Designing a nanobody against a Sphingobium LprI family protein

The target is a lysozyme inhibitor LprI family protein from Sphingobium, or possibly one domain of it: MISLLLLSEVVRYAPPPCHEKGQAGEERCAAAELAKAEKRLSVAWSKAVQTLRDPARRNTTKAFGQTPINLLTTEQKSWRAWRDAHCDVMAYSMQGTSGEALVRYDCKTGMTLDRVRILEGVGAS

The starting binder is a nanobody, numbered sequentially along its chain: QVQLQESGGGLVQPGGSLRLSCAASGSDFSRRVFGWYRQPPGKQREWVATILIGGYTLYADSVKGRFAISRDNAKNTVYLQMNDLKPEDTAVYYCNARKYYGESWGQGTQVTVSS

In silico complex, binder last:
Amino acid sequence: MISLLLLSEVVRYAPPPCHEKGQAGEERCAAAELAKAEKRLSVAWSKAVQTLRDPARRNTTKAFGQTPINLLTTEQKSWRAWRDAHCDVMAYSMQGTSGEALVRYDCKTGMTLDRVRILEGVGAS
Amino acid sequence: QVQLQESGGGLVQPGGSLRLSCAASGSDFSRRVFGWYRQPPGKQREWVATILIGGYTLYADSVKGRFAISRDNAKNTVYLQMNDLKPEDTAVYYCNARKYYGESWGQGTQVTVSS
Repeated sequence: MISLLLLSEVVRYAPPPCHEKGQAGEERCAAAELAKAEKRLSVAWSKAVQTLRDPARRNTTKAFGQTPINLLTTEQKSWRAWRDAHCDVMAYSMQGTSGEALVRYDCKTGMTLDRVRILEGVGAS
Repeated sequence: QVQLQESGGGLVQPGGSLRLSCAASGSDFSRRVFGWYRQPPGKQREWVATILIGGYTLYADSVKGRFAISRDNAKNTVYLQMNDLKPEDTAVYYCNARKYYGESWGQGTQVTVSS
């Protein structure tokens, strides 16, 4: 990281709102939106796990040699790997000359918010 | 899937302007990436502009500064404002929507730029 003497240049501009100008500003905004979506995902994940641990649901019983939490954990790992790979493809195939990172962040944010909705449905059936 | 219908094409003189609209029906409008493509006479379809889920826009070099893509999530409509039109902008313009690998195309609208 840049030395402490250069921190003032790093924070010279206002924190990134979603309408920062220029390619670098838009990339920072899109990265911040992904970070927000990741926090929502973490919350949804914790609630889904909590639902599966509820003794009233008998979700600690093994099925197929696995607990429901182990099965969901495997699904989540697979989903994340797919999200990252899919968004690499989308960024490559949708690029303008300078927009690749922006497309990648935007793609990940959308897929992450979709996954949040899926996880919020855990236990609903 | 989503169904797309373009409108707003026509005949215009060089230097003129047109605004294309793409009305989308179906679910998940706000979760889709939209784009405009065009097919000039006798040529392959080419990318023109993209608007991302977060509202960020990307443009082909040939239209930067002249064209503006926008979206209205409340009206389920995407727009392409085309200014300073040139004869080389003559093409059938297609609206495109994407969610994951799901892709939908409109039927196209003709834009002719001729003196």

All structures and binding effects here are computed predictions, not laboratory measurements.

Consider R31E/T50V/Y100R in the starting binder, our first template. Does it raise, lower or preserve predicted binding? It lowers it sharply, and the template stays. In the template, CDR1 residue R31 forms a salt bridge with target D114, while CDR3 residue Y100 hydrogen-bonds to D114 and rests against target W82, H86 and M111. T50 has no steady contact. The candidate cannot be placed reliably, perhaps because it brings a negative charge toward D114 and removes a well-seated ring.

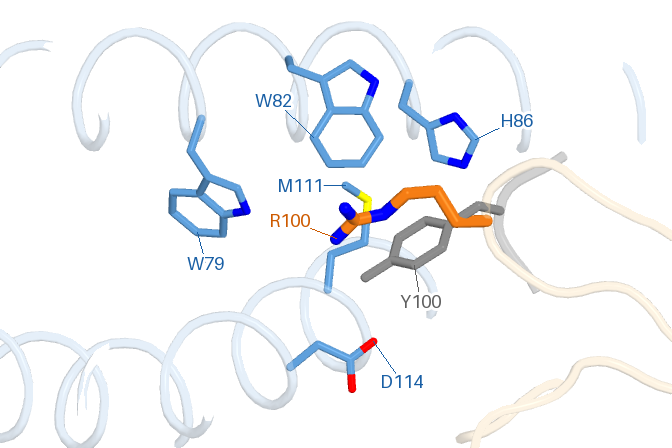
Y100R, laid onto the earlier pose, near target W82, H86, M111 and D114, with the old side chain gray, the new one orange and target residues blue. Only one of the repeated predictions is pictured each time, with dashes for its possible hydrogen bonds; only those that persist from model to model count as bonds in the text.

Imagine a candidate that differs from the template only by L52F/I53N/Y56V, all in CDR2. How would its predicted affinity compare? It is much lower. The binder's L52 lies against target L102, V103 and D106, the backbone of I53 hydrogen-bonds to D106, and Y56 covers target E26, A30 and L102. No dependable pose emerges. Enlarging one side chain and shrinking another around L102 may spoil the fit.

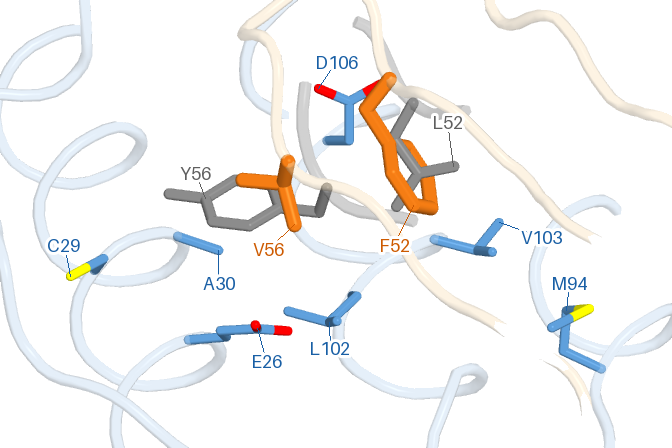
Y56V and L52F near target E26, A30, L102, V103 and D106.

Is L58Y an improvement over the template? No, it is a large predicted step backward. This CDR2 leucine only grazes target M94, G99, L102 and V103, yet replacing it is enough to leave the binding mode uncertain. A light contact need not mean spare room, and tyrosine may be too bulky here.

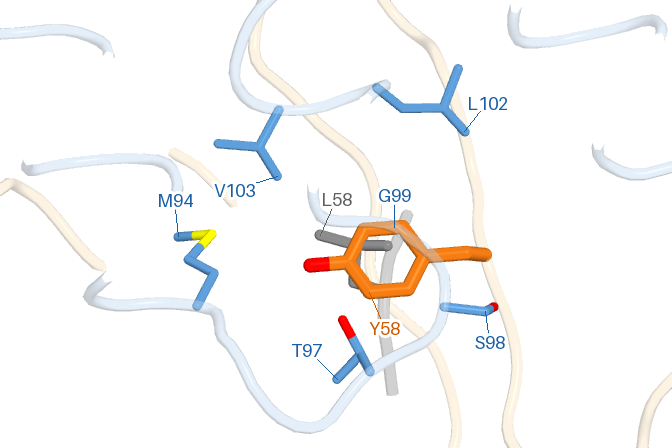
L58Y near target M94, G99, L102 and V103.

What does T50Y/Y56D/Y100N do to target engagement? It is predicted to weaken it greatly. Two of the binder's contacting rings disappear, a new one goes where threonine had no steady partner, and the model finds no trustworthy placement. Aspartate at 56 would face a largely nonpolar patch beside the target's acidic E26, while asparagine at 100 would cover less of target W82 and M111. Any of these changes could contribute.

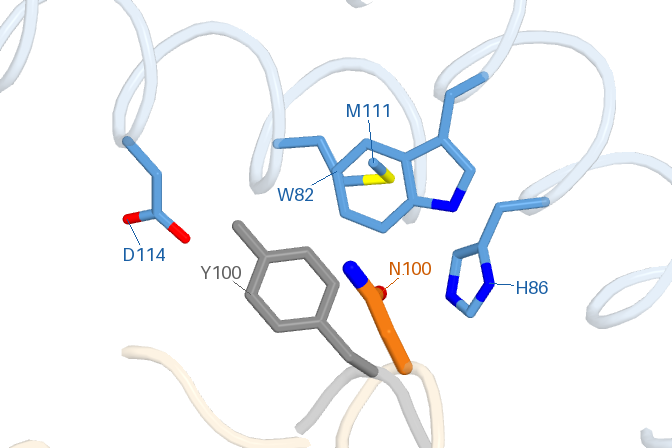
Y100N, laid onto the earlier pose, near target W82, H86, M111 and D114.

Now consider R31Q/L52I/Y100V. Does predicted binding rise, fall or hold? It falls steeply, and again the pose is unresolved. Glutamine cannot reproduce the binder's salt bridge from R31 to target D114, and valine has neither the ring nor the hydroxyl of Y100. Weakening both links to D114 is a plausible cause, although the altered branching at binder position 52 may also matter.

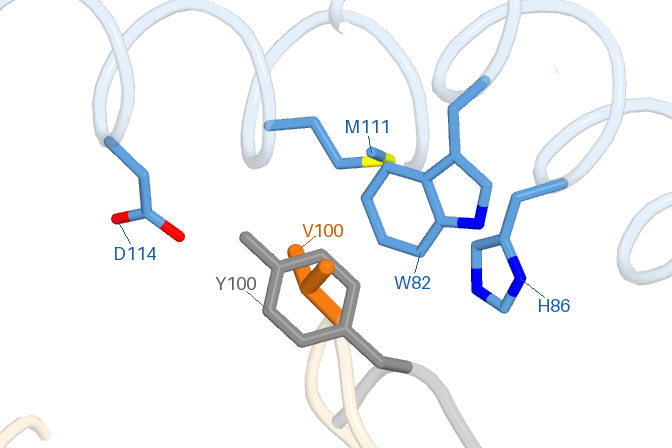
Y100V near target W82, H86, M111 and D114.

Imagine the template with G54A/G102D. How would its affinity compare? It is predicted to be higher, and this candidate becomes the template. The binder's A54 keeps the backbone hydrogen bond that glycine made to target D106, and its CDR3 position 102 has no steady contact before or after. The contacts do not explain the gain. Replacing flexible glycines might steady the loops, but that is conjecture.

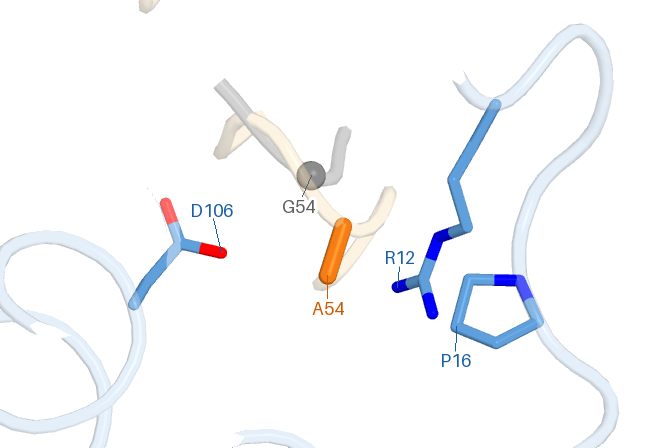
G54A near target R12, P16 and D106.

Is I53L/Y56F/K99R an improvement? Yes, it is predicted to be, and all three changes join the template. The binder's L53 keeps the backbone bond to target D106 and now also nestles against that residue. In CDR3, K99 only brushed target D114, whereas the longer R99 forms a salt bridge with it. F56 gives up tyrosine's contact with target E26 and its hydrogen bond to the A30 backbone, but stays against C29, A30 and L102. The added contacts may outweigh those losses, though no single change can take the credit.

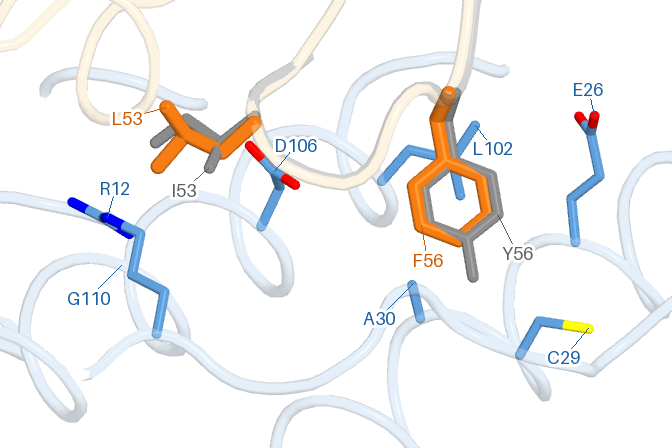
Y56F and I53L near target E26, C29, A30, L102 and D106.

What follows from L52M/Y100S? Engagement is predicted to be far weaker. The binder's M52 meets the same target residues as leucine, but S100 loses W82 and only skims H86, M111 and D114. Its neighbor Y101 also loses target M90. New contacts from binder R31 and R98 evidently do not compensate. The loss of the Y100 ring and its hydrogen bond is the likelier cause, although it is not tested alone.

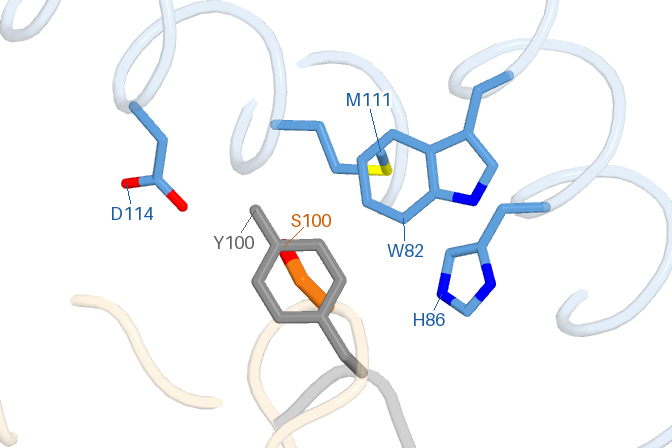
Y100S near target W82, H86, M111 and D114.

Consider L52F/L53G. Does it raise, lower or preserve predicted binding? It lowers it greatly. The pose shifts, bringing binder F56 against target E33. F52 still meets target V103 and D106 but loses L102, and G53 retains only a faint contact with D106, without the backbone bond. A bulkier residue next to a more flexible one may unseat CDR2 from this helix.

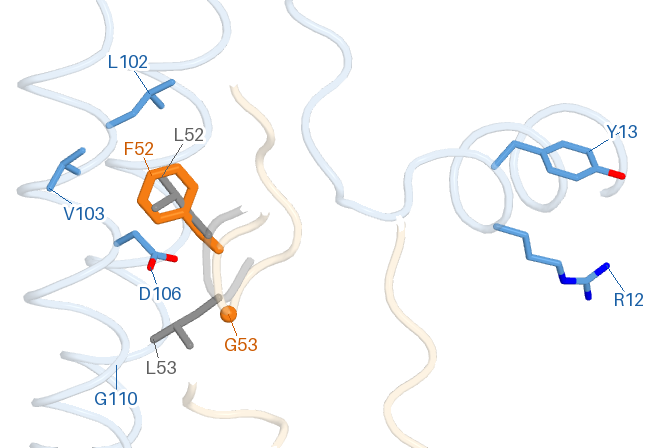
L52F and L53G near target L102, V103 and D106.

Imagine a candidate carrying L52Y/F56I/R99V. How would its predicted affinity compare with the template's? It is much lower, and the complex cannot be modelled with confidence. Valine at binder position 99 cannot form the salt bridge to target D114. The other changes reshape both side chains that hold target L102, so charge and fit may suffer together.

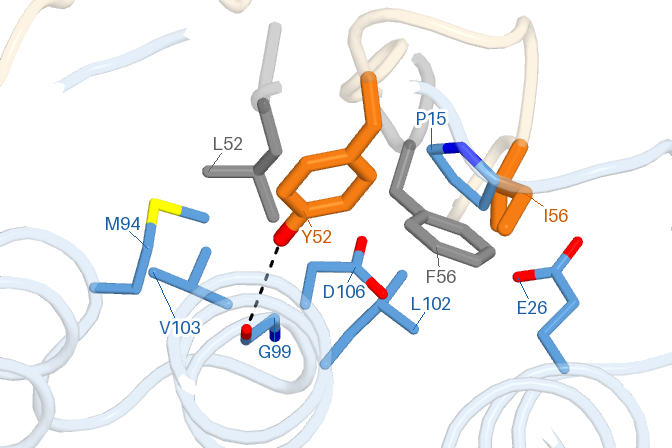
F56I and L52Y near target E26, L102, V103 and D106.

Is S30K/L53H/A54F an improvement? No, it is a predicted step backward. The binder's H53 adds a hydrogen bond to target D106, and F54 reaches target T109 and L113, but position 54 loses its backbone bond to D106. In CDR1, S30 lightly touched target R12, whereas K30 finds no steady partner, possibly because the two positive charges repel. New contacts do not necessarily repay the ones they displace.

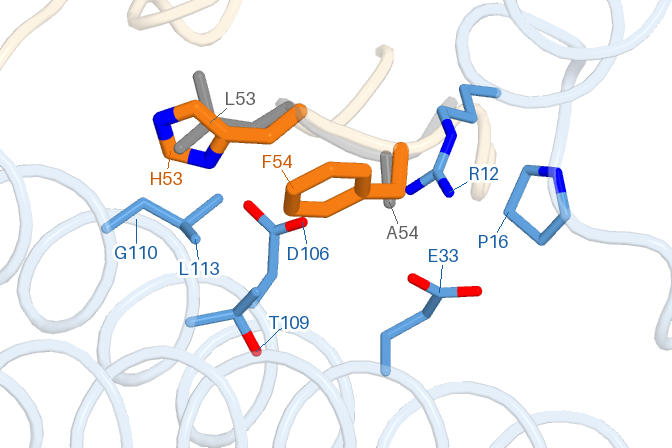
A54F and L53H near target D106, T109 and L113.

What is the consequence of L52R/L58Q? Predicted engagement is weaker, and the binder adopts a different pose. Its R52 leaves target L102 and V103 and forms salt bridges with E26, E33 and D106. Its Q58 trades target G99 for C18, C29 and a hydrogen bond to the E20 backbone. These polar contacts look attractive, but charged groups are costly to strip of water, and the original nonpolar fit may be worth more.

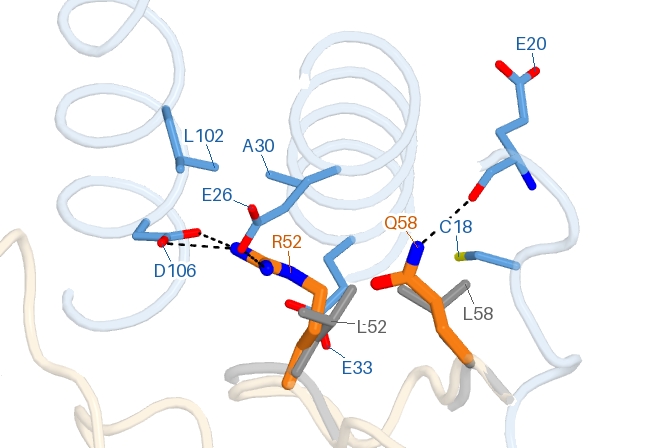
L52R and L58Q, with the old binder laid onto the new pose, near target C18, E20, E26, E33 and D106.

Consider S30D alone. Does predicted binding rise, fall or hold? It rises, and the change enters the template. Where serine only brushed target R12, the binder's D30 sits against R12 and Y13 and hydrogen-bonds to the Y13 backbone. Framework residues N73 and N76 gain hydrogen bonds to R12, and binder R31 gains contact with target L113. Aspartate's short, negative side chain seems to suit a backbone donor beside an arginine, helping to secure this target loop.

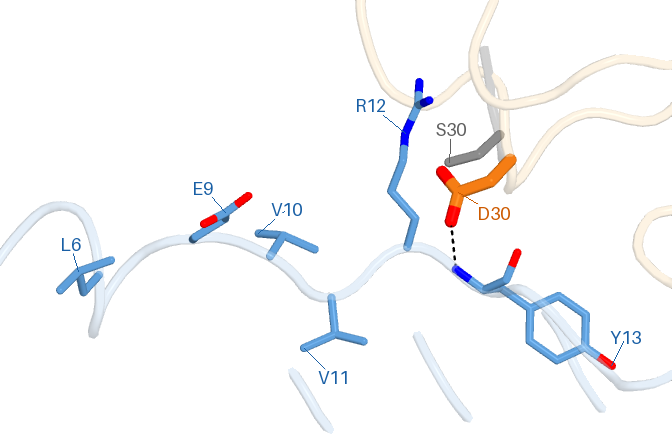
S30D near target V11, R12 and Y13.

Imagine the template with D30R. How would its affinity compare? It is predicted to be lower. The binder's R30 has no steady contact, and the pose shifts. Binder N73 loses its bond to target R12, L53 loses target Y13, and R31 loses target L113. Arginine's side chain cannot accept a hydrogen bond as aspartate's does, and it may be repelled by R12.

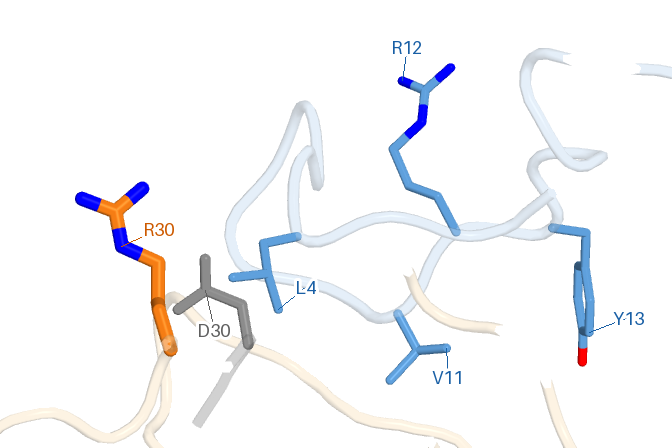
D30R near target V11, R12 and Y13.

Is R99K/D102W an improvement? No, predicted binding is weaker. The binder's K99 loses the salt bridge to target D114, although it also escapes arginine's close approach to the like-charged target R117. Binder position 102 still has no steady contact, and Y101 gains one with target V89. This fits the idea that arginine's reach matters at 99, but an indirect effect of the tryptophan cannot be excluded.

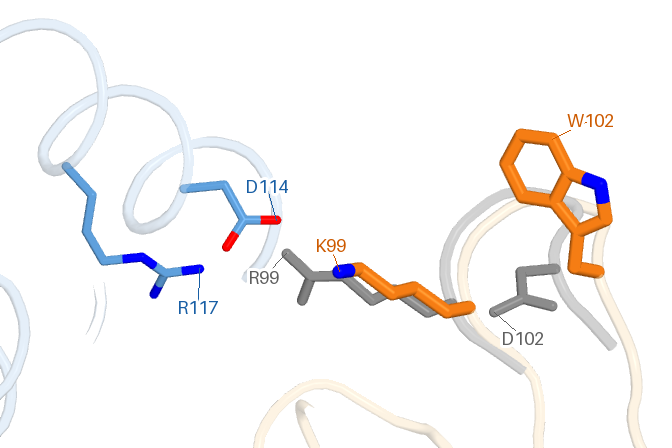
R99K and D102W near target D114 and R117.

What does F56L do to engagement? It is predicted to leave it about the same, and the template keeps phenylalanine. In this template the ring touches target C18, E26, C29, A30 and L102. Leucine retains C18, E26 and A30, which appears to be enough. The position seems to accept a sizeable nonpolar side chain without requiring a ring.

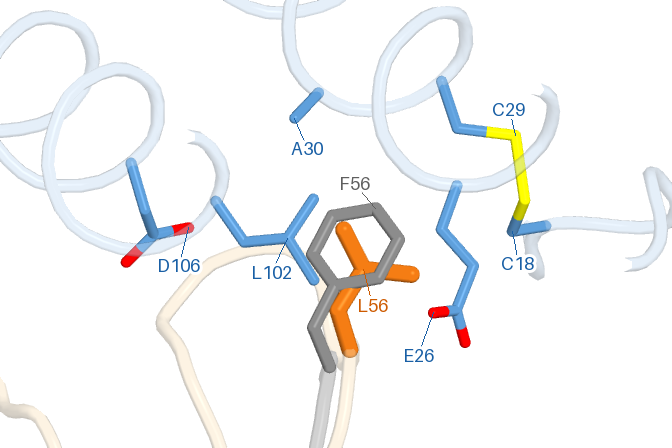
F56L near target C18, E26, C29, A30 and L102.

Consider D30T. Does it raise, lower or preserve predicted binding? It lowers it. The binder's T30 makes no steady contact, N73 and N76 lose their bonds to target R12, and L53 loses target Y13. Threonine is small and polar but, like the original serine, uncharged. Together with the lysine and arginine candidates, this suggests that the carboxylate is what holds the loop.

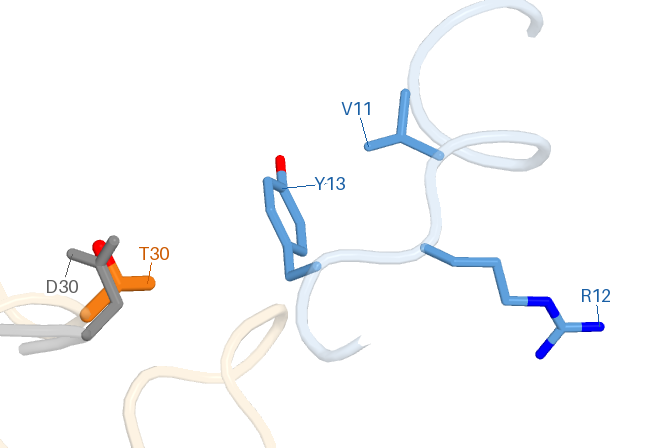
D30T near target V11, R12 and Y13.

The best design overall is the standing template, S30D/I53L/G54A/Y56F/K99R/G102D. It has a confidently modelled interface and is predicted to bind far better than the start.

Its sequence is: QVQLQESGGGLVQPGGSLRLSCAASGSDFDRRVFGWYRQPPGKQREWVATILLAGFTLYADSVKGRFAISRDNAKNTVYLQMNDLKPEDTAVYYCNARRYYDESWGQGTQVTVSS

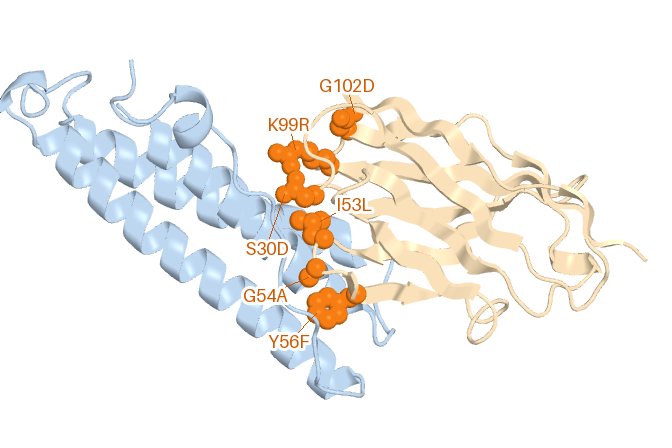
The final complex, with the target pale blue, the binder pale orange and the side chains that differ from the start shown as orange spheres.

For this target, the predictions favor a binder that holds a helical face and the R12 and Y13 loop together. Aspartate at binder position 30 is the best-supported choice for that loop, assisted by framework N73 and N76. Arginines at 31 and 99 pair with target D114, while binder D28 pairs with target R117. In CDR3, Y100 covers target W82, H86 and M111 and bonds to D114, and Y101 rests on H86 and M90.

In CDR2, the predictions favor leucine at 52 against target L102 and V103, with L53 and a small A54 presenting their backbones to target D106. Position 56 takes phenylalanine or leucine about equally well, and 58 favors leucine beside target G99.

The clearest things to avoid are tyrosine at 58 and arginine or threonine at 30, each predicted to weaken binding on its own. Replacing R31, L52, R99 or Y100, or putting a bulky residue at 54, also looks risky, though that evidence comes only from combined changes.